# Editing an antibody Fv against a Parcubacteria M10 metallopeptidase domain

The binder covered a helical patch and its neighbouring loops on a peptidase M10 metallopeptidase domain-containing protein from the Parcubacteria group. All structures and binding outcomes here were computed, not measured.

Target: MRWGGSTRYSTQWNAGISTWNALGRISIAPDTIWTYEDLRVSDVSIPDSGWSGRYRNSVGADTLQLNIFYMNRVTSARKQNIITHELGHALGLAHSISGNIMYASPITQTSLGTQDVSDYNYLWGI

Starting Fv: VH: EVKLEESGGGLVQPGGSMKLSCATSGFTFSDTFMDWVRQSPEKGLEWVAEIQTEEYNYATYYAESVKGRFTISRDDSKRRVYLQMNTLRAEDTGIYYCTGFDEDYRTLLYWGQGTLVTVSA VL: DVVMTQTPLSLPVSLGNQASISCRSSQSLLVDGGDNLLHWYLQKPGQSPKLLIYKASNRASGVPDRFSGSGSGTDFTLKISRVEAEDLGVYFCSQTHSAPLTFGSGTKLEIK

Computed backbone of the complex, before any changes:
Amino acid sequence: MRWGGSTRYSTQWNAGISTWNALGRISIAPDTIWTYEDLRVSDVSIPDSGWSGRYRNSVGADTLQLNIFYMNRVTSARKQNIITHELGHALGLAHSISGNIMYASPITQTSLGTQDVSDYNYLWGI
Amino acid sequence: EVKLEESGGGLVQPGGSMKLSCATSGFTFSDTFMDWVRQSPEKGLEWVAEIQTEEYNYATYYAESVKGRFTISRDDSKRRVYLQMNTLRAEDTGIYYCTGFDEDYRTLLYWGQGTLVTVSA
Amino acid sequence: DVVMTQTPLSLPVSLGNQASISCRSSQSLLVDGGDNLLHWYLQKPGQSPKLLIYKASNRASGVPDRFSGSGSGTDFTLKISRVEAEDLGVYFCSQTHSAPLTFGSGTKLEIK
């Protein structure tokens, strides 16, 4: 998966990518002049949206928006959790059970849970 | 011990100007978003303004009722936040609280004791 | 703007009895990750507001366990299981889900 665009949360963005890449079945890497972008990250400010990060599937490059109104009001660990969670959606994972990055609530976890790994391997393993 | 102490309130005529100051101690000021909240019998508690930290380029946000008239600022070296109030109106009358936003609680955790602003002819 | 509606506006109570205060928001206060960004403050006479409950149900540090918060989405409740004299004052709900931040009108808890 190739990504383009930019975010002010680059530390947490790179940590989220490294977390999924450690599983080794599909690579998340920056776009190049020789590749097509699969995912575009951008920052938005929508102060009544109710979401901090949002992945959307589309016909072209998928989008991942980080809402600075909510992102600026949470801890670094929560920022990383949100980003890692949305990257999980970009990899095709759905919401999961407690103790996993893909759980909906509550979230300060920054490492993958057992179900995250199992779901990832199901999707990207043979 | 966390302390927030507001000053600079008083009586002012409509159309006048006033600058509030808030001295803080006992928390990491440079990592804390600072807000002003006012209180009046007519409107209750009303959020006024916020200034974010250096990490976010000191971004500022204002209630629509004060936009263009009030300016929030901070001095991290002195651990102070300020509210410059221009073109004051009777409806700006109230007690003004200096407050600090906490990322874990996700709300205004620290509150000063307030300073009274009275706008009256 | 998110409108916060508190009921009742005045709540007379006998010491030792239970008190219950309602807060309703004009839109959901639930954010992704499952937190409800609804908070409760107590303002005692002559004092500034102090945080009691954050994210609907979590007690702030030093808050006695006789205080509890519940609810989700748009409907929230603060309960005091056994009212003490030190609990008297005005209770406000507040939301940090949307800008501008908004507050309820307050509920005055007083001796019956």

H: and L: mark the binder's heavy and light chains, each numbered sequentially; target residues have no prefix. Each variant was compared with the working design, the best so far.

## 1. H:R106→K, L:D32→N, L:S98→I

H:R106 lay against V74, near the like-charged R78, and L:S98 touched D48. L:D32 hydrogen-bonded to G50 and S52 and rested against W51. The edits rendered the binder far less sticky in the prediction. No reliable pose emerged to explain why.

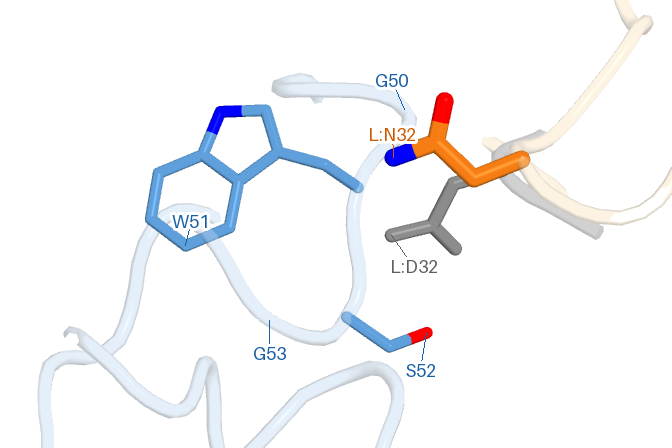
L:D32→N overlaid on the earlier pose near G50, W51 and S52, with the old side chain gray, the new orange and the target blue. Each close-up shows one of several predicted models, with close polar atoms joined by dashes; a bond that most other predictions lack is treated as absent in the text.

## 2. H:Y56→F, L:D32→N

H:Y56 touched R8 and N72 and hydrogen-bonded to K79; L:D32 held the G50–S52 loop. Predicted engagement was severely impaired, and the pose was uncertain. Losing the tyrosine hydroxyl or the aspartate charge could have contributed.

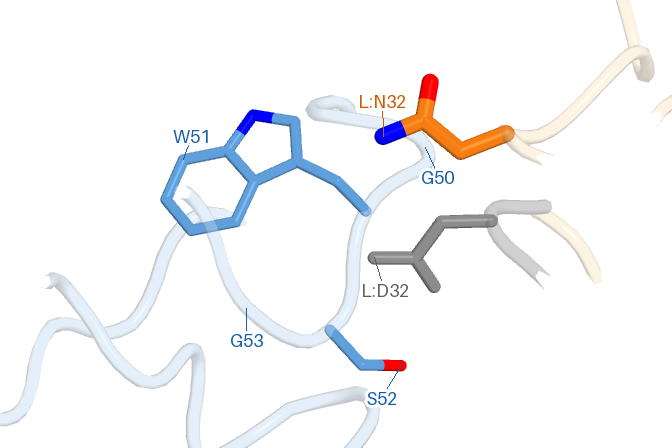
L:D32→N beside G50, W51 and S52.

## 3. H:Q52→A, H:Y56→K, L:T96→Y

H:Q52 hydrogen-bonded to N72, H:Y56 bridged R8, N72 and K79, and L:T96 grazed F69. The modelled interface bound much worse, without a dependable pose. Lysine may have been unwelcome between the positive R8 and K79.

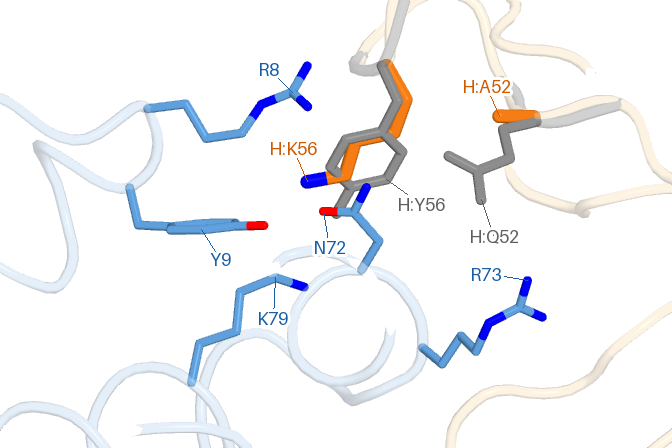
H:Y56→K and H:Q52→A overlaid on the earlier pose near R8, N72 and K79.

## 4. L:D32→N, L:G33→L

L:D32 gripped G50–S52, while L:G33 skimmed A104, S105 and P106. The computed binding outlook was strongly negative. The binder could not be placed reliably, though leucine might have strained a turn suited to glycine.

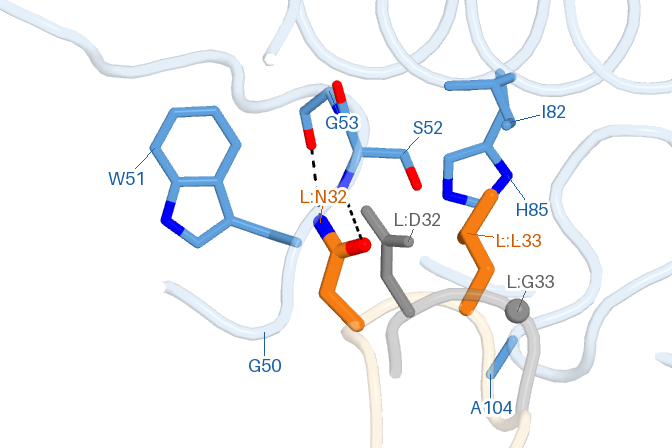
L:D32→N and L:G33→L near G50, W51, S52 and A104.

## 5. H:Y56→L, L:D35→K, L:A99→D

H:Y56 met R8, N72 and K79, and L:D35 formed a salt bridge with R78. L:A99 touched F69 and shared a backbone hydrogen bond with P47. The complex was predicted to bind far less tightly, with no clear pose. Reversing the charge facing R78 was one plausible cause.

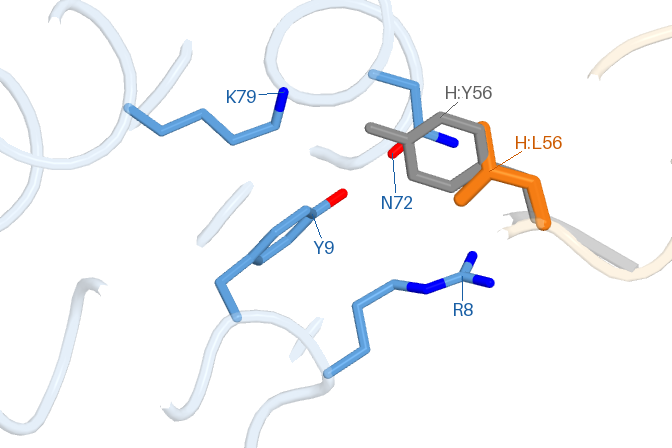
H:Y56→L overlaid on the earlier pose near R8, N72 and K79.

## 6. H:E103→D, L:L30→Y, L:D32→P

H:E103 lay along R73–T75, L:L30 brushed G50, and L:D32 bonded to G50 and S52. The edits sharply reduced predicted binding and left the pose unresolved. Proline lacks both a backbone NH and a polar side chain, which probably suited this loop poorly.

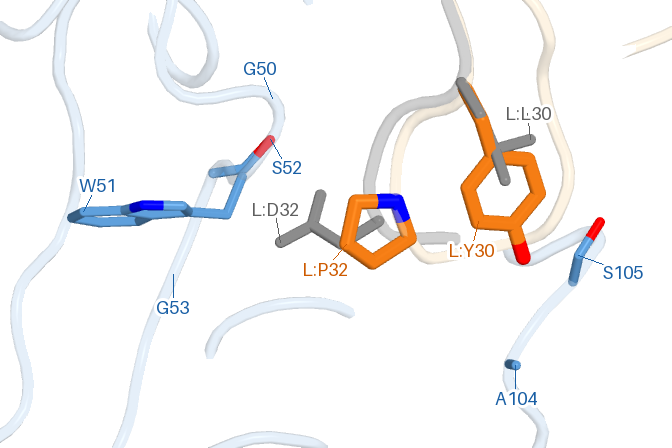
L:D32→P and L:L30→Y overlaid on the earlier pose near G50, W51 and S52.

## 7. L:D32→S, L:S98→R, L:A99→D

These positions met G50–S52, D48, and P47 and F69, respectively. The variant was computed to be far less sticky. Although arginine could in principle pair with D48, no trustworthy pose was available to check.

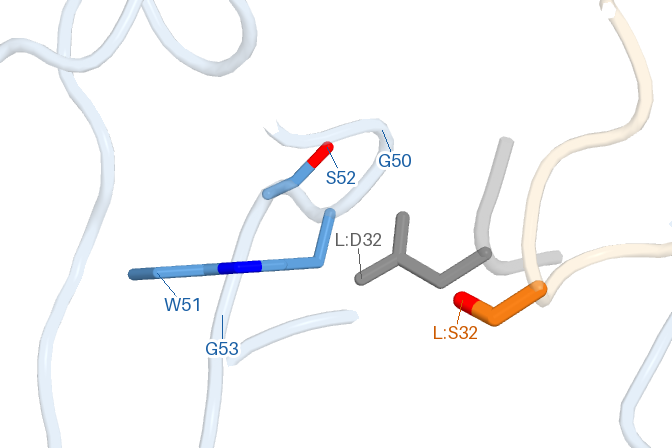
L:D32→S overlaid on the earlier pose near G50, W51 and S52.

## 8. H:E103→T, H:R106→A, L:G34→I

H:E103 ran along R73–T75, H:R106 touched V74 close to R78, and L:G34 only grazed S105. Predicted engagement was enhanced, and this became the working design.

H:T103 touched R73, H:A106 had no lasting contact, and L:I34 settled against S105 and P106. L:D32 also reached P106, and H:E55 gained a backbone hydrogen bond to R8. Relieving repulsion from R78 and covering the nonpolar proline ring were both plausible benefits.

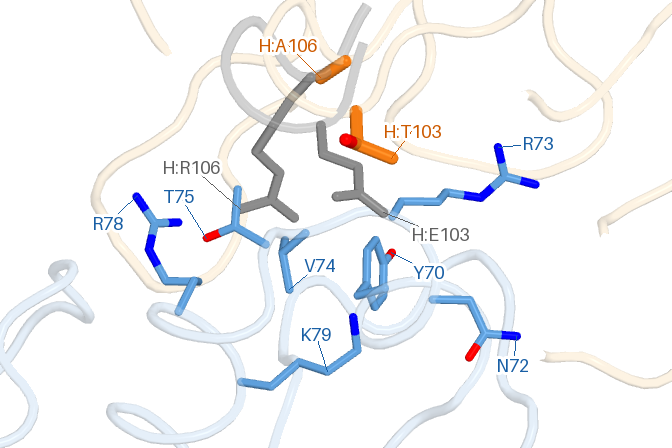
H:E103→T and H:R106→A near R73, V74, T75 and R78.

## 9. H:T103→E, L:H97→K

H:T103 touched R73; L:H97 lay against D48 and made a backbone hydrogen bond to Y70. The modelled interface bound much worse, with no reliable pose. A flexible lysine may have filled the histidine ring's place poorly.

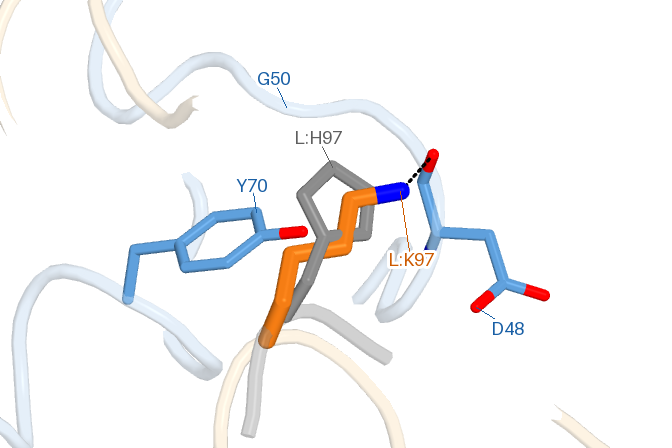
L:H97→K near D48, G50 and Y70.

## 10. H:E55→S, L:I34→L, L:S98→Y

H:E55 made a backbone hydrogen bond to R8, L:I34 covered S105 and P106, and L:S98 touched D48. The predicted outlook for binding was strongly negative. The pose was too uncertain to assign a cause.

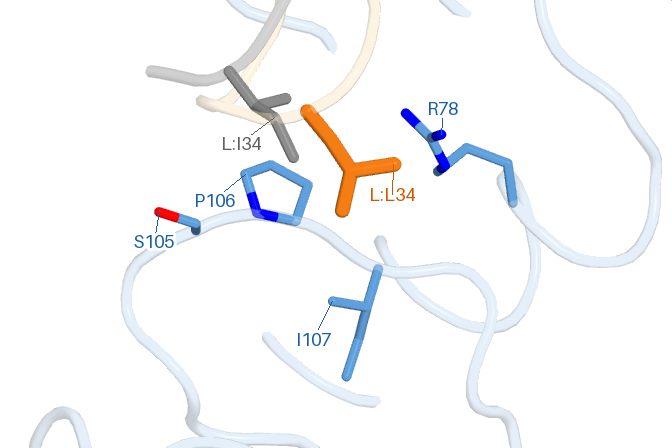
L:I34→L near R78, S105 and P106.

## 11. H:N57→D, H:D102→V

H:N57 brushed R8, and H:D102 had no persistent target contact. The complex was predicted to bind more tightly, and both edits were carried forward.

H:D57 still only brushed R8, H:V102 stayed clear of the target, and L:H97 gained contact with G50. These contacts explained little; attraction to R8 or altered CDR-H3 shape might have helped.

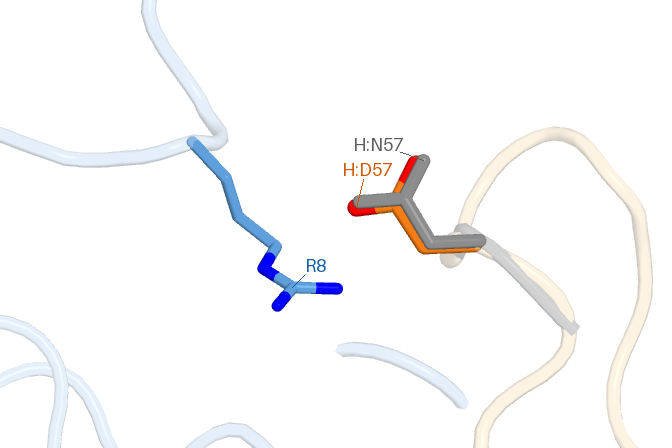
H:N57→D beside R8.

## 12. H:T103→E, L:I34→V, L:H97→F

H:T103 touched R73 and V74, and L:I34 covered S105 and P106. L:H97 met D48, G50 and Y70. Together the edits reduced predicted binding.

H:E103 added T75 and a salt bridge to K79, while L:V34 and L:F97 kept their predecessors' partners. However, L:A99 lost its backbone bond to P47, and L:K55 came near the like-charged R78. These shifts may have outweighed the new bridge.

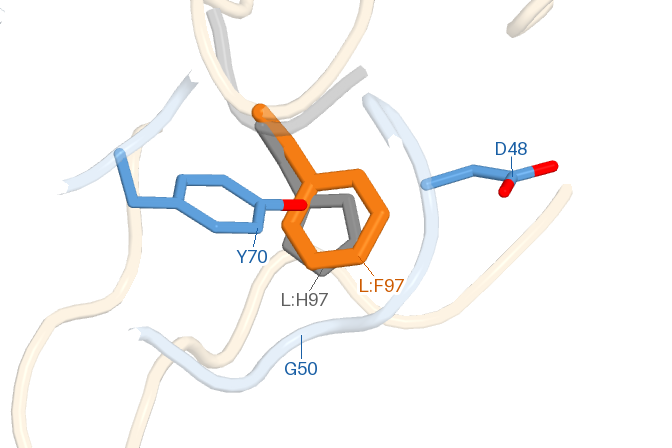
L:H97→F near D48, G50 and Y70.

## 13. H:F101→R, H:T103→E, L:Q27→K

H:F101 rested on R73, H:T103 touched R73 and V74, and L:Q27 skimmed D48. The edits rendered the binder stickier in the prediction, and this became the working design.

H:R101 hydrogen-bonded to N72's side chain and backbone, despite the nearby positive R73. H:E103 touched N72, bonded backbone to backbone with V74, and formed a salt bridge with K79. L:K27 paired with D48. H:Y56 gave up its K79 bond to touch I68 and Y9, hydrogen-bonding to the latter. The H:E50–R73 bridge and H:Q52–N72 bond were lost.

The new polar network probably outweighed these losses. H:E103 had also appeared in weaker variants, so it could not claim the gain alone.

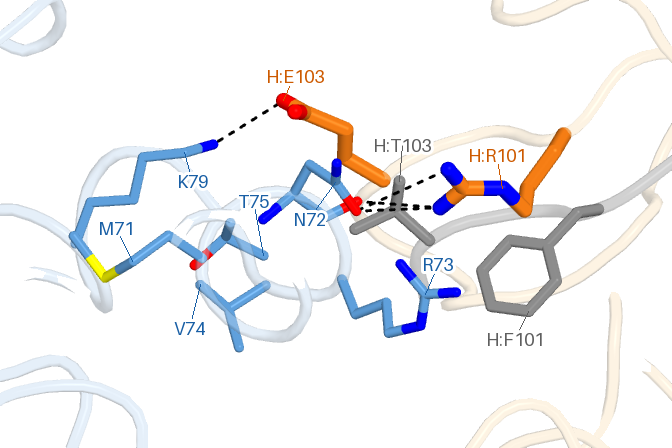
H:T103→E and H:F101→R near N72, R73, V74 and K79.

## 14. L:V31→T, L:D32→N, L:L101→Y

L:V31 touched Y70, L:D32 held G50–S52 and P106, and L:L101 grazed R73. Predicted engagement was severely impaired.

L:T31 added G50, and L:Y101 hydrogen-bonded to R73. L:N32 kept the hydrogen bonds but no longer nestled against W51 and S52. H:Y56 left Y9 and I68 for K79, while H:Q52 bonded to N72 and H:D57 paired with R8. The added polar contacts apparently could not offset the lost packing.

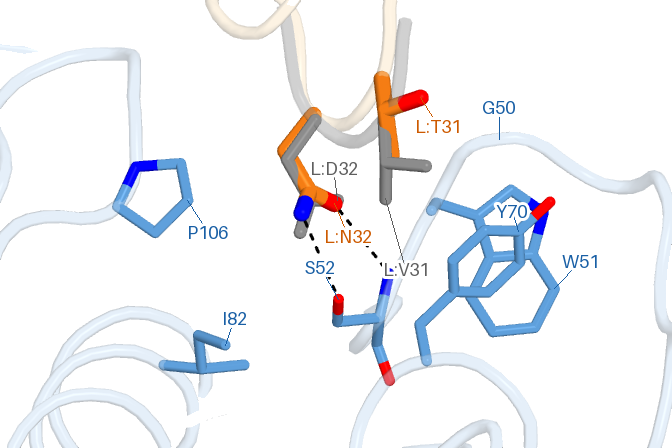
L:D32→N and L:V31→T near G50, W51, S52 and Y70.

## 15. H:A106→P, L:L37→R, L:L101→G

H:A106 now touched R73, L:L37 lay against Y70 and R73, and L:L101 brushed R73. The modelled interface bound much worse.

H:P106 and L:G101 made no lasting contact, and L:R37 only grazed Y70. H:Y56 again traded Y9 and I68 for K79. Although H:E50 regained its bridge to R73, stripping the nonpolar support around that arginine was probably costly.

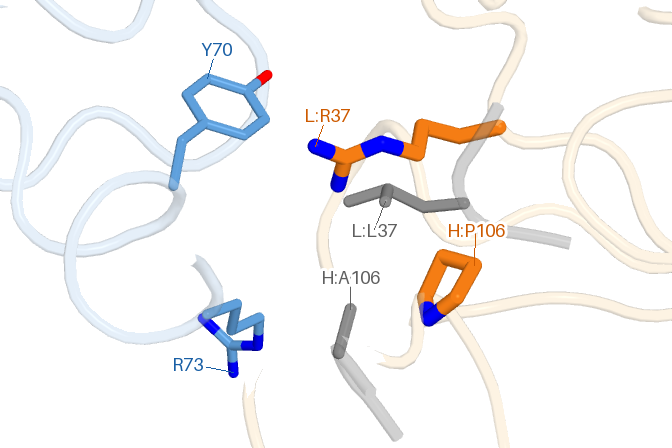
L:L37→R and H:A106→P near Y70 and R73.

## 16. H:F33→L, H:D104→W

H:F33 rested on N72, and H:D104 on T75. The computed binding outlook was strongly negative, with no dependable pose. Losing the flat ring at N72 or crowding T75 could have been responsible.

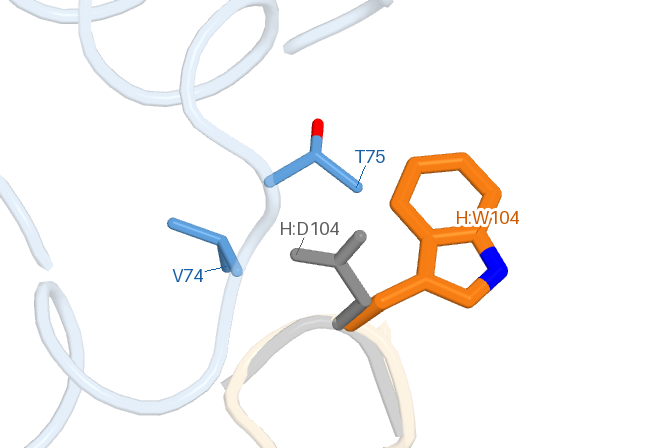
H:D104→W overlaid on the earlier pose near V74 and T75.

## 17. L:V31→I, L:D35→W

L:V31 touched Y70, and L:D35 formed the salt bridge with R78. The complex was predicted to bind far less tightly.

L:I31 added G50, while L:W35 lay against R78 without offering a countercharge. H:E50, H:F33 and H:R101 gained contacts with R73, but H:Y56 lost Y9 and I68. The missing R78 bridge was a likely contributor, consistent with variant 5.

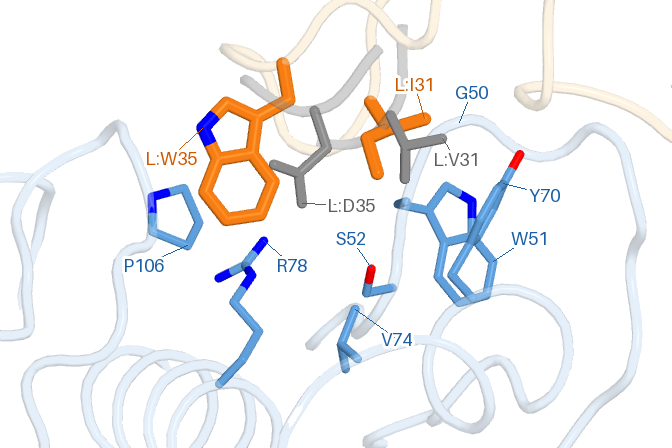
L:V31→I and L:D35→W near G50, Y70 and R78.

## What the predictions favor

Variant 13 was the best overall, with a confidently modelled interface and far better predicted binding than the start. It carried H:N57→D, H:F101→R, H:D102→V, H:R106→A, L:Q27→K and L:G34→I, with H:E103 restored.

Final Fv: VH: EVKLEESGGGLVQPGGSMKLSCATSGFTFSDTFMDWVRQSPEKGLEWVAEIQTEEYDYATYYAESVKGRFTISRDDSKRRVYLQMNTLRAEDTGIYYCTGRVEDYATLLYWGQGTLVTVSA VL: DVVMTQTPLSLPVSLGNQASISCRSSKSLLVDGIDNLLHWYLQKPGQSPKLLIYKASNRASGVPDRFSGSGSGTDFTLKISRVEAEDLGVYFCSQTHSAPLTFGSGTKLEIK

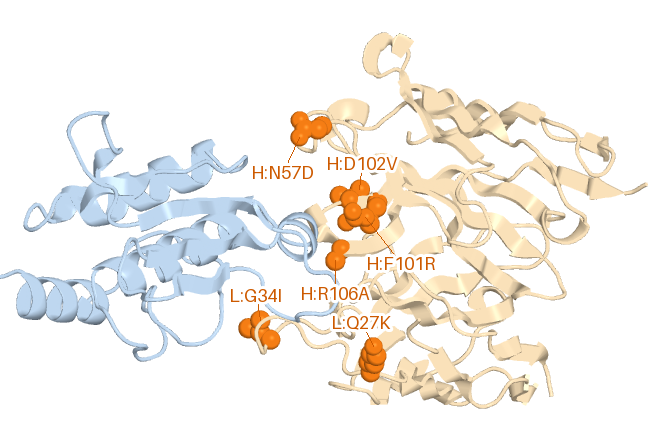
The final complex, target pale blue and binder pale orange, with side chains that differ from the start as orange spheres.

Because edits always came in groups, individual preferences remained inferences. The predictions favored complementary charges: L:D35 at R78, H:E103 at K79 and L:K27 at D48. Along the helix, they favored a hydrogen-bond donor, H:R101, and an aromatic, H:F33, at N72, with nonpolar L:V31, L:L37 and small H:A106 around Y70 and R73. On the loops, they favored aspartate at L:32 for G50–S52, histidine at L:97 beside D48, isoleucine at L:34 over P106, and tyrosine at H:56 reaching Y9 and I68.

They argued against positive charge near R78, bulky replacements for L:S98, and substituting L:D32 or H:Y56, even conservatively. New contacts did not ensure better predicted binding when established packing or charge pairs were lost.